Mutating a nanobody against a bacterial FeS cluster biogenesis protein

The target, a bacterial FeS cluster biogenesis domain-containing protein: MITLTDAAATYIRALLTKKGDHAEFRLSLKKTGCSGYSYAPNVIAQLNDNDICVETDKGLKIYLDSRYTDYLKGLVIDYRDENTMGLKQKRLVFINPNEESRCGCGESFNIEK

The starting nanobody, numbered sequentially along the chain: QVQLVESGGGSVQAGGSLRLSCAASGNTDSIKVLGWFRQGPGKEREGVASILREYNVAYYTDSVKGRFTISQDNAKNTIYLQMNSLKPEDTAMYFCAGASEYSGFLLKPSAYDYWGRGTQVTVSS

In silico complex, binder last:
């Protein structure tokens, strides 16, 4: 199960509305540098055949990259102010019990079985 | 500075129940995660359950899912661990722990900054 705060749900719905009638929210991971990962949220117009649809506690559907579903289960998604590179701005924040560590910037983490 | 004090430990026969409490005091507003850990004889300390205070979201180790429930009362700065259907393998010293930041490993001891002294739980067969 993925938990969304009200702020995150509101923000994601606004993104989907801006994109169009067939837009869906997709979440994957992308590799960074050595062996780190970062969250790869995206709004897509066409569903990927192998994605896993997960309903959230706010009635919003999220599509997960099937490669990472085990690591993305239990995720909390919030939308709040963060200091990124010295700028304070609102962004999606991901809190995940399955992360090993985060880099100093807070954008990358390691996955371990 | 934060202090964590556990209570509610004791002895119980297999199949029984216990409820542990952990009271937090001091600069408790700085604590984002609270959790329960345990250490059995000759074993390393392991995570049992954790709760994200702001979101009221709980995580459990697999061996206690369906039997243990972590909960919180933020007005009293207290978390609880309801332990049902206890087994002899649950025998351990149970520790309360707190963290000021979210880490990726909410069931790993290295993610936690503050620790209580522990309370003993003994489950006889």
């Amino acid at each position: 199960m993925i938990t969304l705060t009200d702020a995150a749900a509101t923000y994601i719905r606004a993104l989907l509305t801006k994109k169009g009638d067939h837009a869906e929210f997709r979440l994957s991971l992308k590799k960074t540098g050595c062996s780190g990962y970062s969250y790869a949220p995206n709004v897509i117009a066409q569903l990927n055949d192998n994605d896993i649809c997960v309903e959230t506690d706010k009635g919003l559907k999220i599509y997960l990259d099937s490669r990472y579903t085990d690591y993305l289960k239990g995720l909390v998604i919030d939308y709040r102010d963060e200091n990124t590179m010295g700028l304070k701005q609102k962004r999606l924040v991901f809190i995940n019990p399955n992360e090993e560590s985060r880099c100093g910037c807070g954008e990358s983490f390691n996955i371990e079985k | 500075q934060v202090q964590l004090v556990e209570s509610g430990g004791g002895s119980v026969q297999a199949g029984g129940s216990l409820r542990l409490s952990c009271a937090a005091s001091g600069n408790t507003d700085s604590i984002k995660v609270l959790g329960w850990f345990r250490q059995g004889p000759g074993k390393e300390r392991e995570g049992v359950a954790s709760i994200l205070r702001e979101y009221n979201v709980a995580y459990y180790t697999d061996s206690v899912k369906g039997r243990f429930t972590i909960s919180q009362d933020n007005a009293k700065n207290t978390i609880y661990l309801q332990m049902n259907s206890l087994k002899p393998e649950d025998t351990a010293m149970y520790f309360c722990a707190g963290a000021s930041e979210y880490s990726g490993f909410l069931l790993k001891p290295s993610a936690y900054d503050y620790w209580g002294r522990g309370t003993q739980v003994t489950v006889s067969s």

Every structure and effect described here was computed, with each outcome resting on a rating of the modelled interface, and none was measured.

The first variant changed Y to W at position 102 and F to I at position 105, both in the binder's CDR3. Y102 had rested against the target's I95, and F105 against its E99 and E100. Computed binding went down from the starting design, which remained the running best. The variant could not be placed reliably on the target, so its contacts were unknown and neither mutation could be singled out.

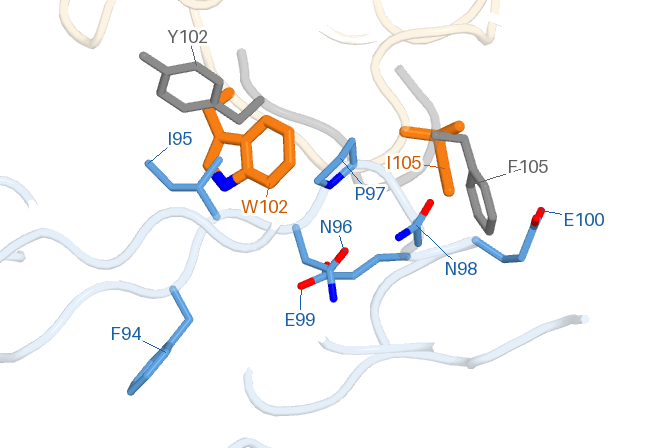
Y to W at 102 and F to I at 105 near target residues F94 to E100, with old side chains gray, new ones orange and the target's residues blue. Here and below, any dashes link polar atoms that lie close in one sampled model; only those that persist from model to model count as bonds in the text.

In CDR2, Y to R at position 55 replaced a ring that lay against the target's T5, V76, D78 and I95 and hydrogen-bonded to D78 and R80. Predicted affinity decreased, and no dependable binding geometry emerged. Tyrosine offers both a flat nonpolar face and a hydroxyl, which probably suited this mixed surface better than a flexible cation near the target's R80.

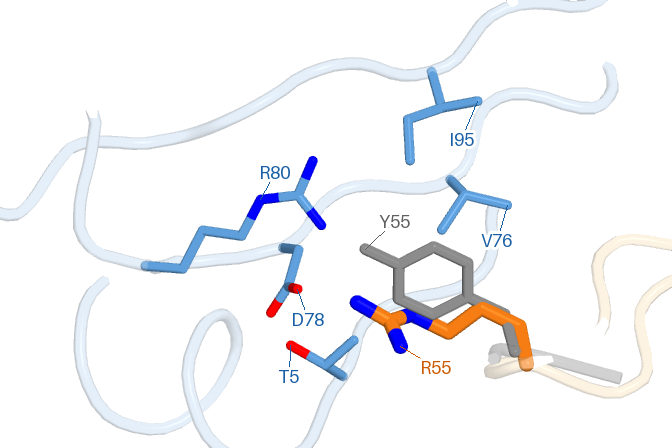
Y to R at 55, laid onto the earlier design's pose, with target T5, V76, D78, R80 and I95.

The next variant combined Y to F at position 59, F to G at 105 and L to I at 106. The binder's Y59 had hydrogen-bonded to the backbone of target G74 and, like L106, touched target P97, while F105 lay along the two glutamates. Computed binding went down, and the pose was uncertain. Losing a hydroxyl, removing a ring or moving a branch could each have contributed.

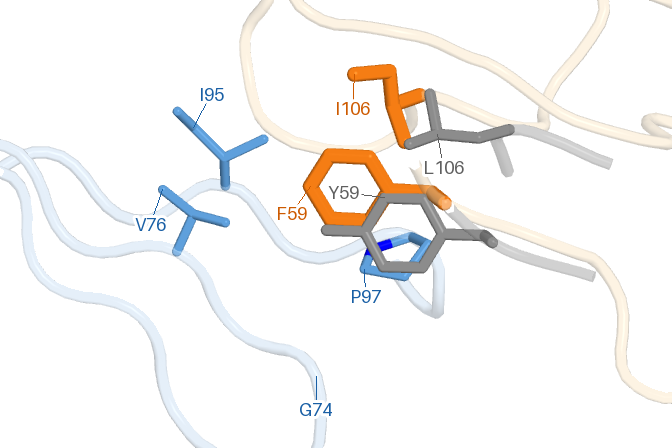
Y to F at 59 and L to I at 106, with target G74, V76, I95 and P97.

F to K at position 105 put a positive charge in place of the ring beside the target's E99 and E100. Predicted affinity was essentially unchanged, and the starting design was kept. Attraction to the glutamates may have offset lost packing, but the modelled placement was too uncertain to show it.

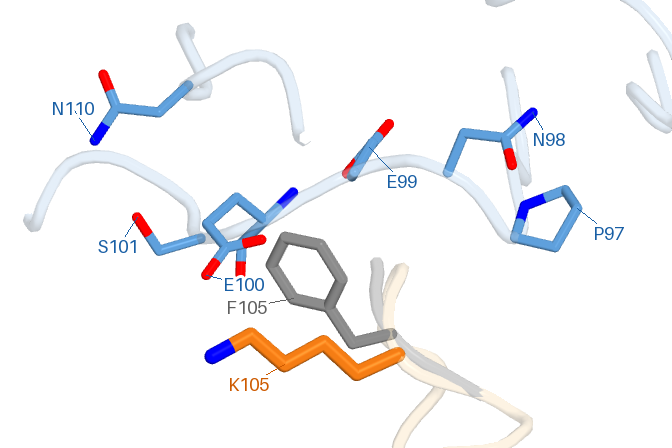
F to K at 105, with target P97, N98, E99 and E100.

V to Q at position 57 altered a CDR2 residue that sat against the target's T3 and V76. Computed binding went down, with no reliable pose. A short nonpolar side chain plausibly fitted this strand surface better than a longer one ending in an amide.

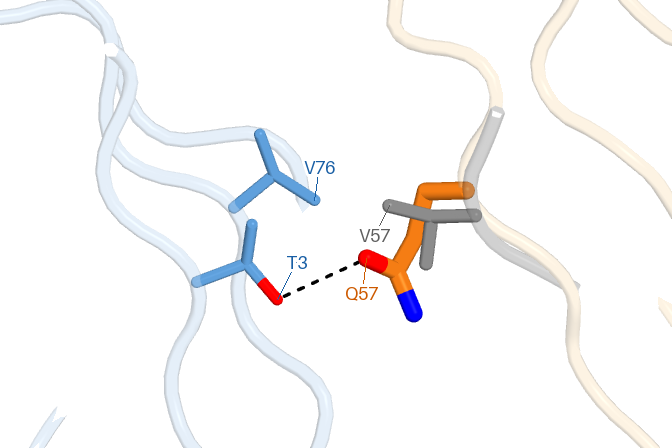
V to Q at 57, with target T3 and V76.

Another variant paired L to E at position 52 with F to S at 105. The CDR2 leucine had only grazed the target's V76 and I95, and the phenylalanine had covered E99 and E100. The pair decreased predicted affinity and left the complex poorly defined. A charge beside nonpolar residues could have been costly, as could the missing ring.

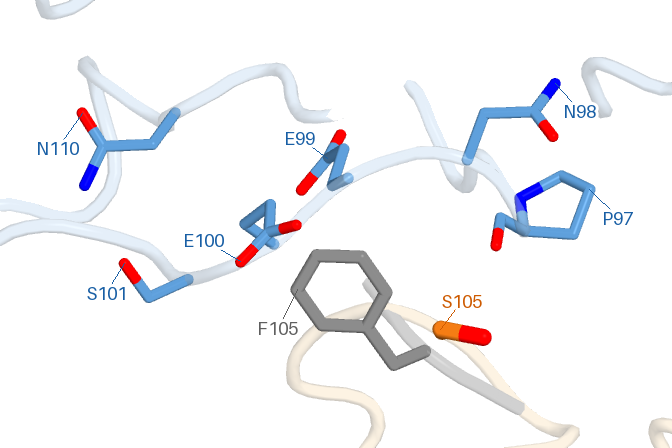
F to S at 105, laid onto the earlier design's pose, with target P97 to S101.

L to F at position 106 enlarged a CDR3 residue that had packed only against the target's P97. Computed binding went up, and this variant became the running best. The ring reached target I95 and N96 as well as P97, and the binder gained contacts with target E112, through packing by F105 and a salt bridge from K108. The broader side chain probably filled the site better and helped seat the loop.

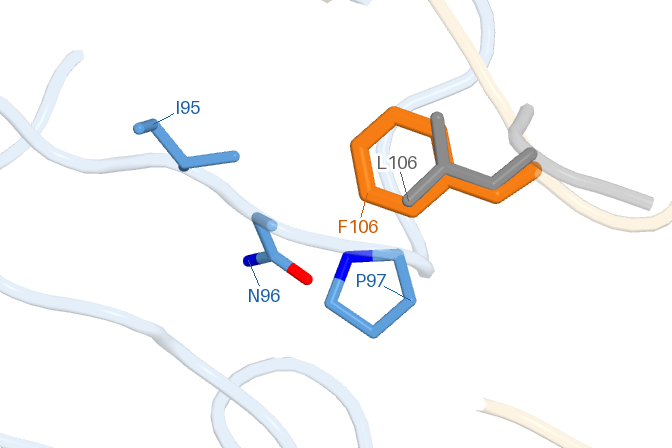
L to F at 106, with target I95, N96 and P97.

On that background came L to I at position 52, G to I at 104 and F to Y at 105. The binder's L52 had skimmed target V76 and I95, and G104 had brushed N96, P97, E99 and E100. F105 now lay along target P97 to E100 and E112, with a backbone hydrogen bond to E99. Predicted affinity decreased sharply, and no trustworthy pose was found. A branched residue in place of glycine may have distorted the loop, though this variant did not isolate that effect.

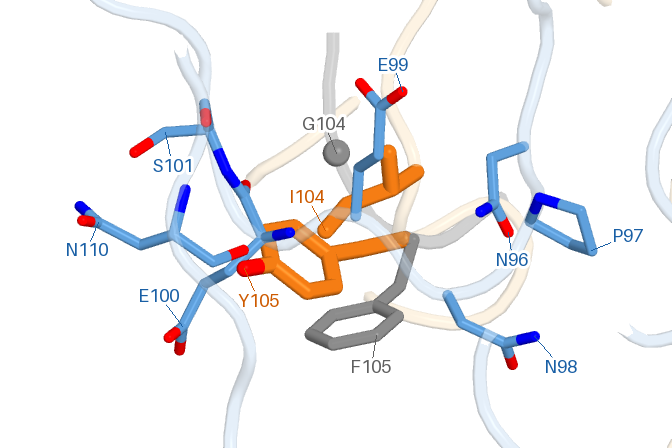
G to I at 104 and F to Y at 105, laid onto the earlier design's pose, with target N96 to S101.

L to I at position 52 was then made alone, again at the edge of the target's V76 and I95. Computed binding held level, and the mutation was not kept. Isoleucine made the same light contacts, suggesting that the preceding loss involved position 104, position 105 or both.

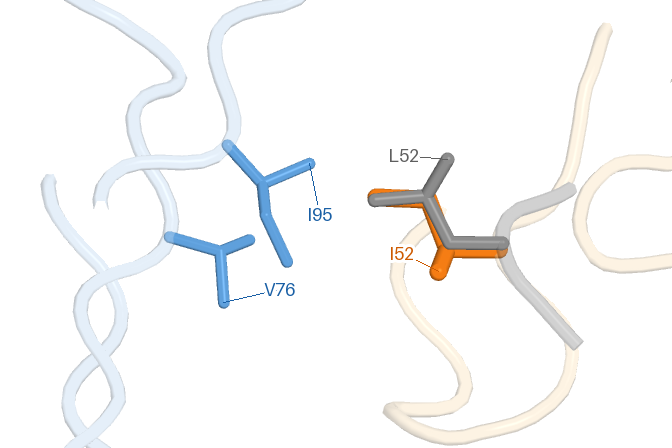
L to I at 52, with target V76 and I95.

F to R at position 105 came together with K to R at 108. The phenylalanine had lined the target's P97 to E100 and E112, and the lysine had paired with E112. Predicted affinity increased, making this the running best. Both arginines formed salt bridges with target E100 and E112, and R105 made backbone hydrogen bonds to P97 and E99, although the binder's F106 lost touch with target N96. Guanidinium groups can engage several carboxylate oxygens, which probably suited this acidic patch, but the credit could not be divided.

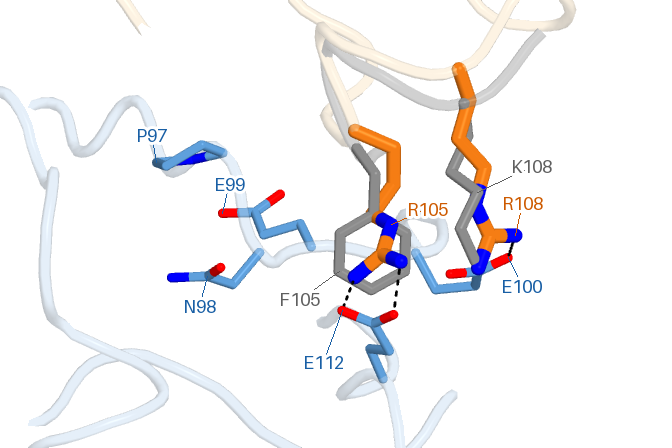
F to R at 105 and K to R at 108, with target P97 to E100 and E112.

The following variant carried G to F at position 104 and R to K at 105. The glycine had lightly touched the target's N96, P97 and E99, beside the arginine's salt bridges and backbone bonds. Computed binding went down. The binder's F104 settled against target E99 to R102, while K105 kept only packing with N98 and the E100 salt bridge. The new packing apparently failed to repay the lost bonds, which either mutation might have disrupted.

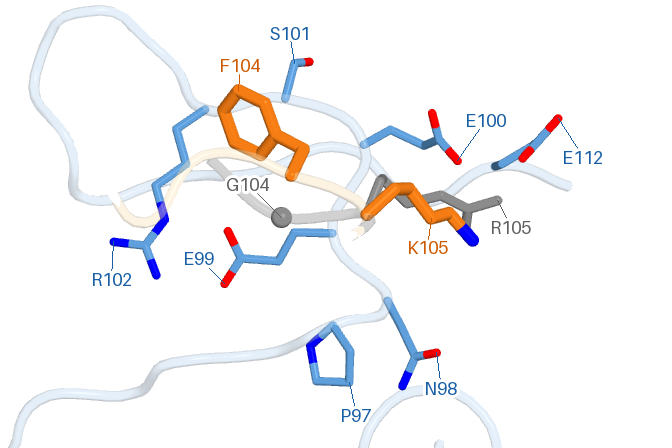
G to F at 104 and R to K at 105, with target P97 to R102 and E112.

Two CDR2 mutations followed, L to M at position 52 and Y to M at 55. L52 had bordered the target's V76 and I95, while Y55 packed on both, along with T5 and D78, and hydrogen-bonded to D78 and R80. A large decrease in predicted affinity resulted, without a credible pose. Methionine could not reproduce the tyrosine's ring or hydroxyl, a likely cause, though position 52 may have contributed.

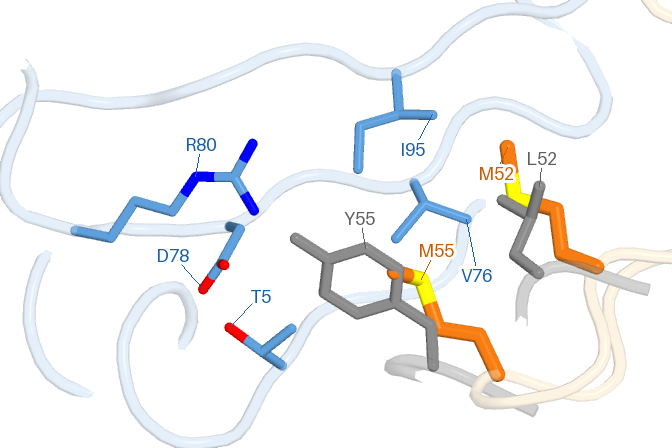
L to M at 52 and Y to M at 55, with target T5, V76, D78, R80 and I95.

R to Y at position 105 and F to R at 106 reversed the order of charge and ring in CDR3. R105 had paired with the target's E100 and E112, and F106 had covered I95 and P97. Computed binding went down steeply, and the binder's placement became uncertain. The exchange presumably mismatched both sites, taking a cation from the acidic patch and offering one to the nonpolar patch.

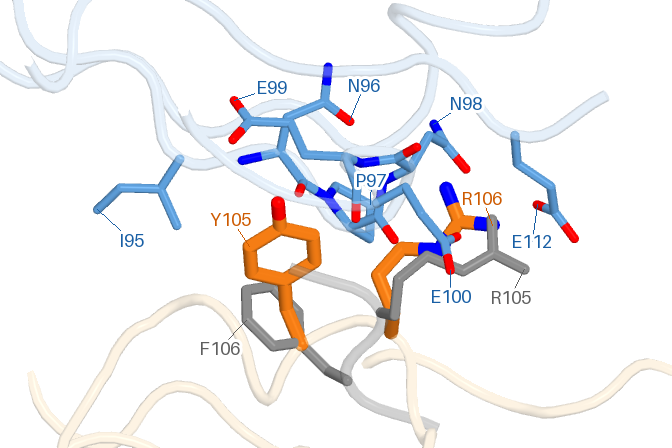
R to Y at 105 and F to R at 106, laid onto the earlier design's pose, with target I95 to E100 and E112.

A further variant made V to I at position 33 in CDR1, with S to H at 103 and P to A at 109 in CDR3. Only the serine had consistently approached the target, grazing E99 and E100. Predicted affinity increased, and all three mutations entered the running best. H103 packed against and hydrogen-bonded to target R102, and F106 regained target N96, while R105 lost its backbone bond to P97. The histidine offered the most direct explanation, but I33 and A109, still without lasting contacts, could have acted through loop shape.

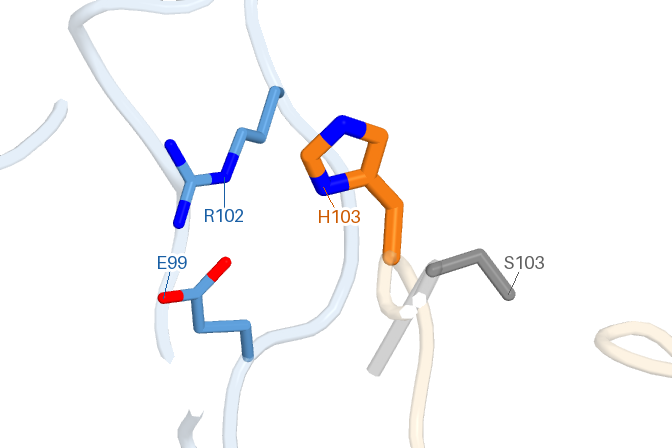
S to H at 103, with target E99 and R102.

A to K at position 99 changed a CDR3 residue with no persistent contact with the target. Computed binding went up, and the lysine was carried forward. It made no persistent contact either, so the contacts did not explain the gain.

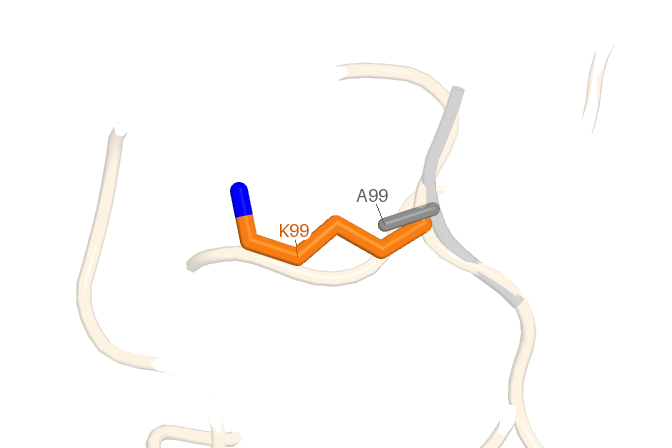
A to K at 99, with no target residue close enough to draw.

S to V at position 100 and S to A at 110 replaced two CDR3 serines that had no regular contact with the target. Predicted affinity stayed about the same, and the running best stood. Neither replacement engaged the target, consistent with the neutral result.

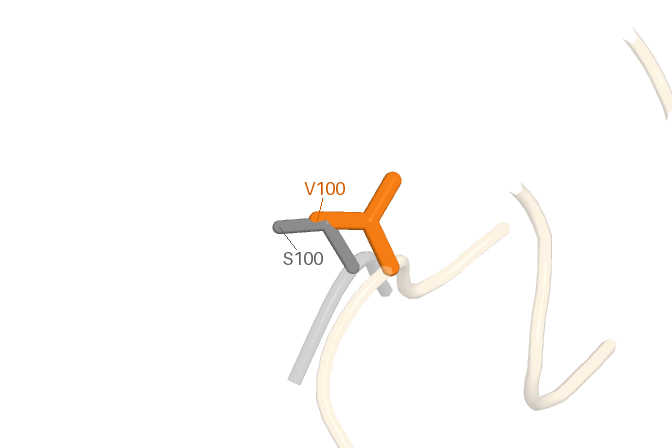
S to V at 100, with no target residue close enough to draw.

L to Q at position 52 put an amide where leucine had just reached the target's V76 and I95. Computed binding went down markedly. The glutamine brushed only I95, and the binder's F106 lost its own packing on that target residue. Since isoleucine had been tolerated, position 52 probably supported the neighbouring nonpolar contacts more than its slight direct contact suggested.

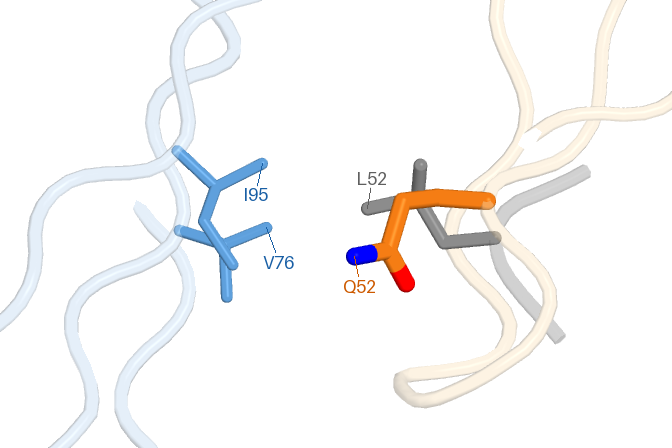
L to Q at 52, with target V76 and I95.

F to L at position 106 restored the original residue in place of the ring spanning the target's I95, N96 and P97. Predicted affinity decreased greatly. Leucine again reached only P97, supporting the inference that the ring's wider coverage mattered.

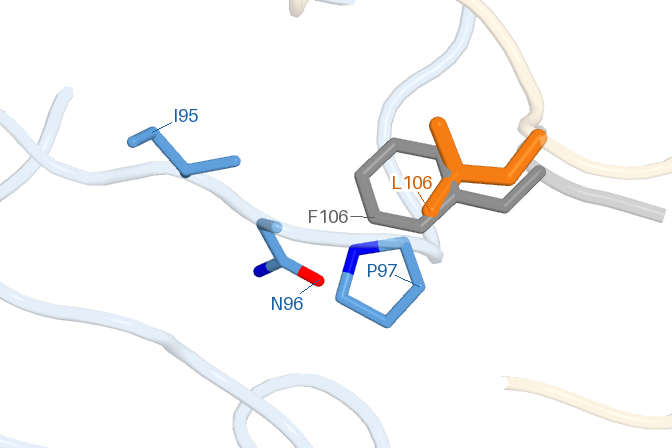
F to L at 106, with target I95, N96 and P97.

The best design overall was the variant that added K99, and it also carried I33, H103, R105, F106, R108 and A109. Its computed binding was far above that of the start, with moderate confidence in the modelled interface.

Its sequence: QVQLVESGGGSVQAGGSLRLSCAASGNTDSIKILGWFRQGPGKEREGVASILREYNVAYYTDSVKGRFTISQDNAKNTIYLQMNSLKPEDTAMYFCAGKSEYHGRFLRASAYDYWGRGTQVTVSS

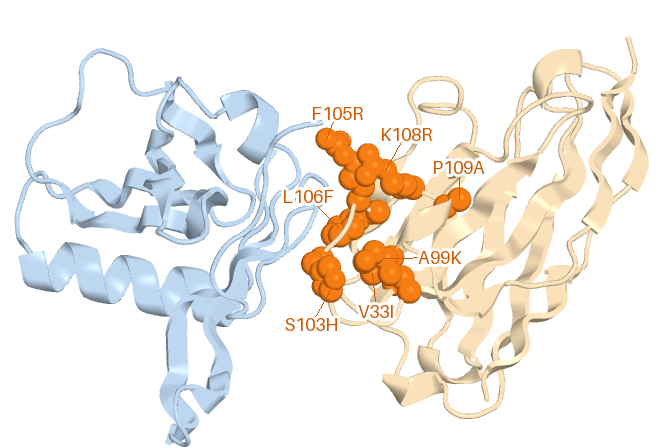
The final complex, with the target pale blue, the binder pale orange and side chains that differ from the start as orange spheres.

The predictions favored a binder that covered the target's V76, I95 and P97 with nonpolar side chains and met its acidic loop with positive charge. In CDR2, that meant tyrosine at 55, packing and hydrogen-bonding near target D78 and R80, valine at 57, and leucine or isoleucine at 52. The binder's E54 paired with target R80, Y59 bonded to the G74 backbone and Y102 touched I95, though none of these was tested alone.

In CDR3, the clearest preference was phenylalanine at 106, across target I95 to P97. Arginines at 105 and 108 were favored as a pair, and both formed salt bridges with target E100 in the final model, where their E112 contacts no longer appeared. Histidine at 103, against target R102, was favored as part of a group, and lysine at 99 for reasons the contacts did not reveal. The predictions argued against glutamine at 52 or 57, replacing Y55 and shrinking F106, and, less certainly, against bulk in place of G104.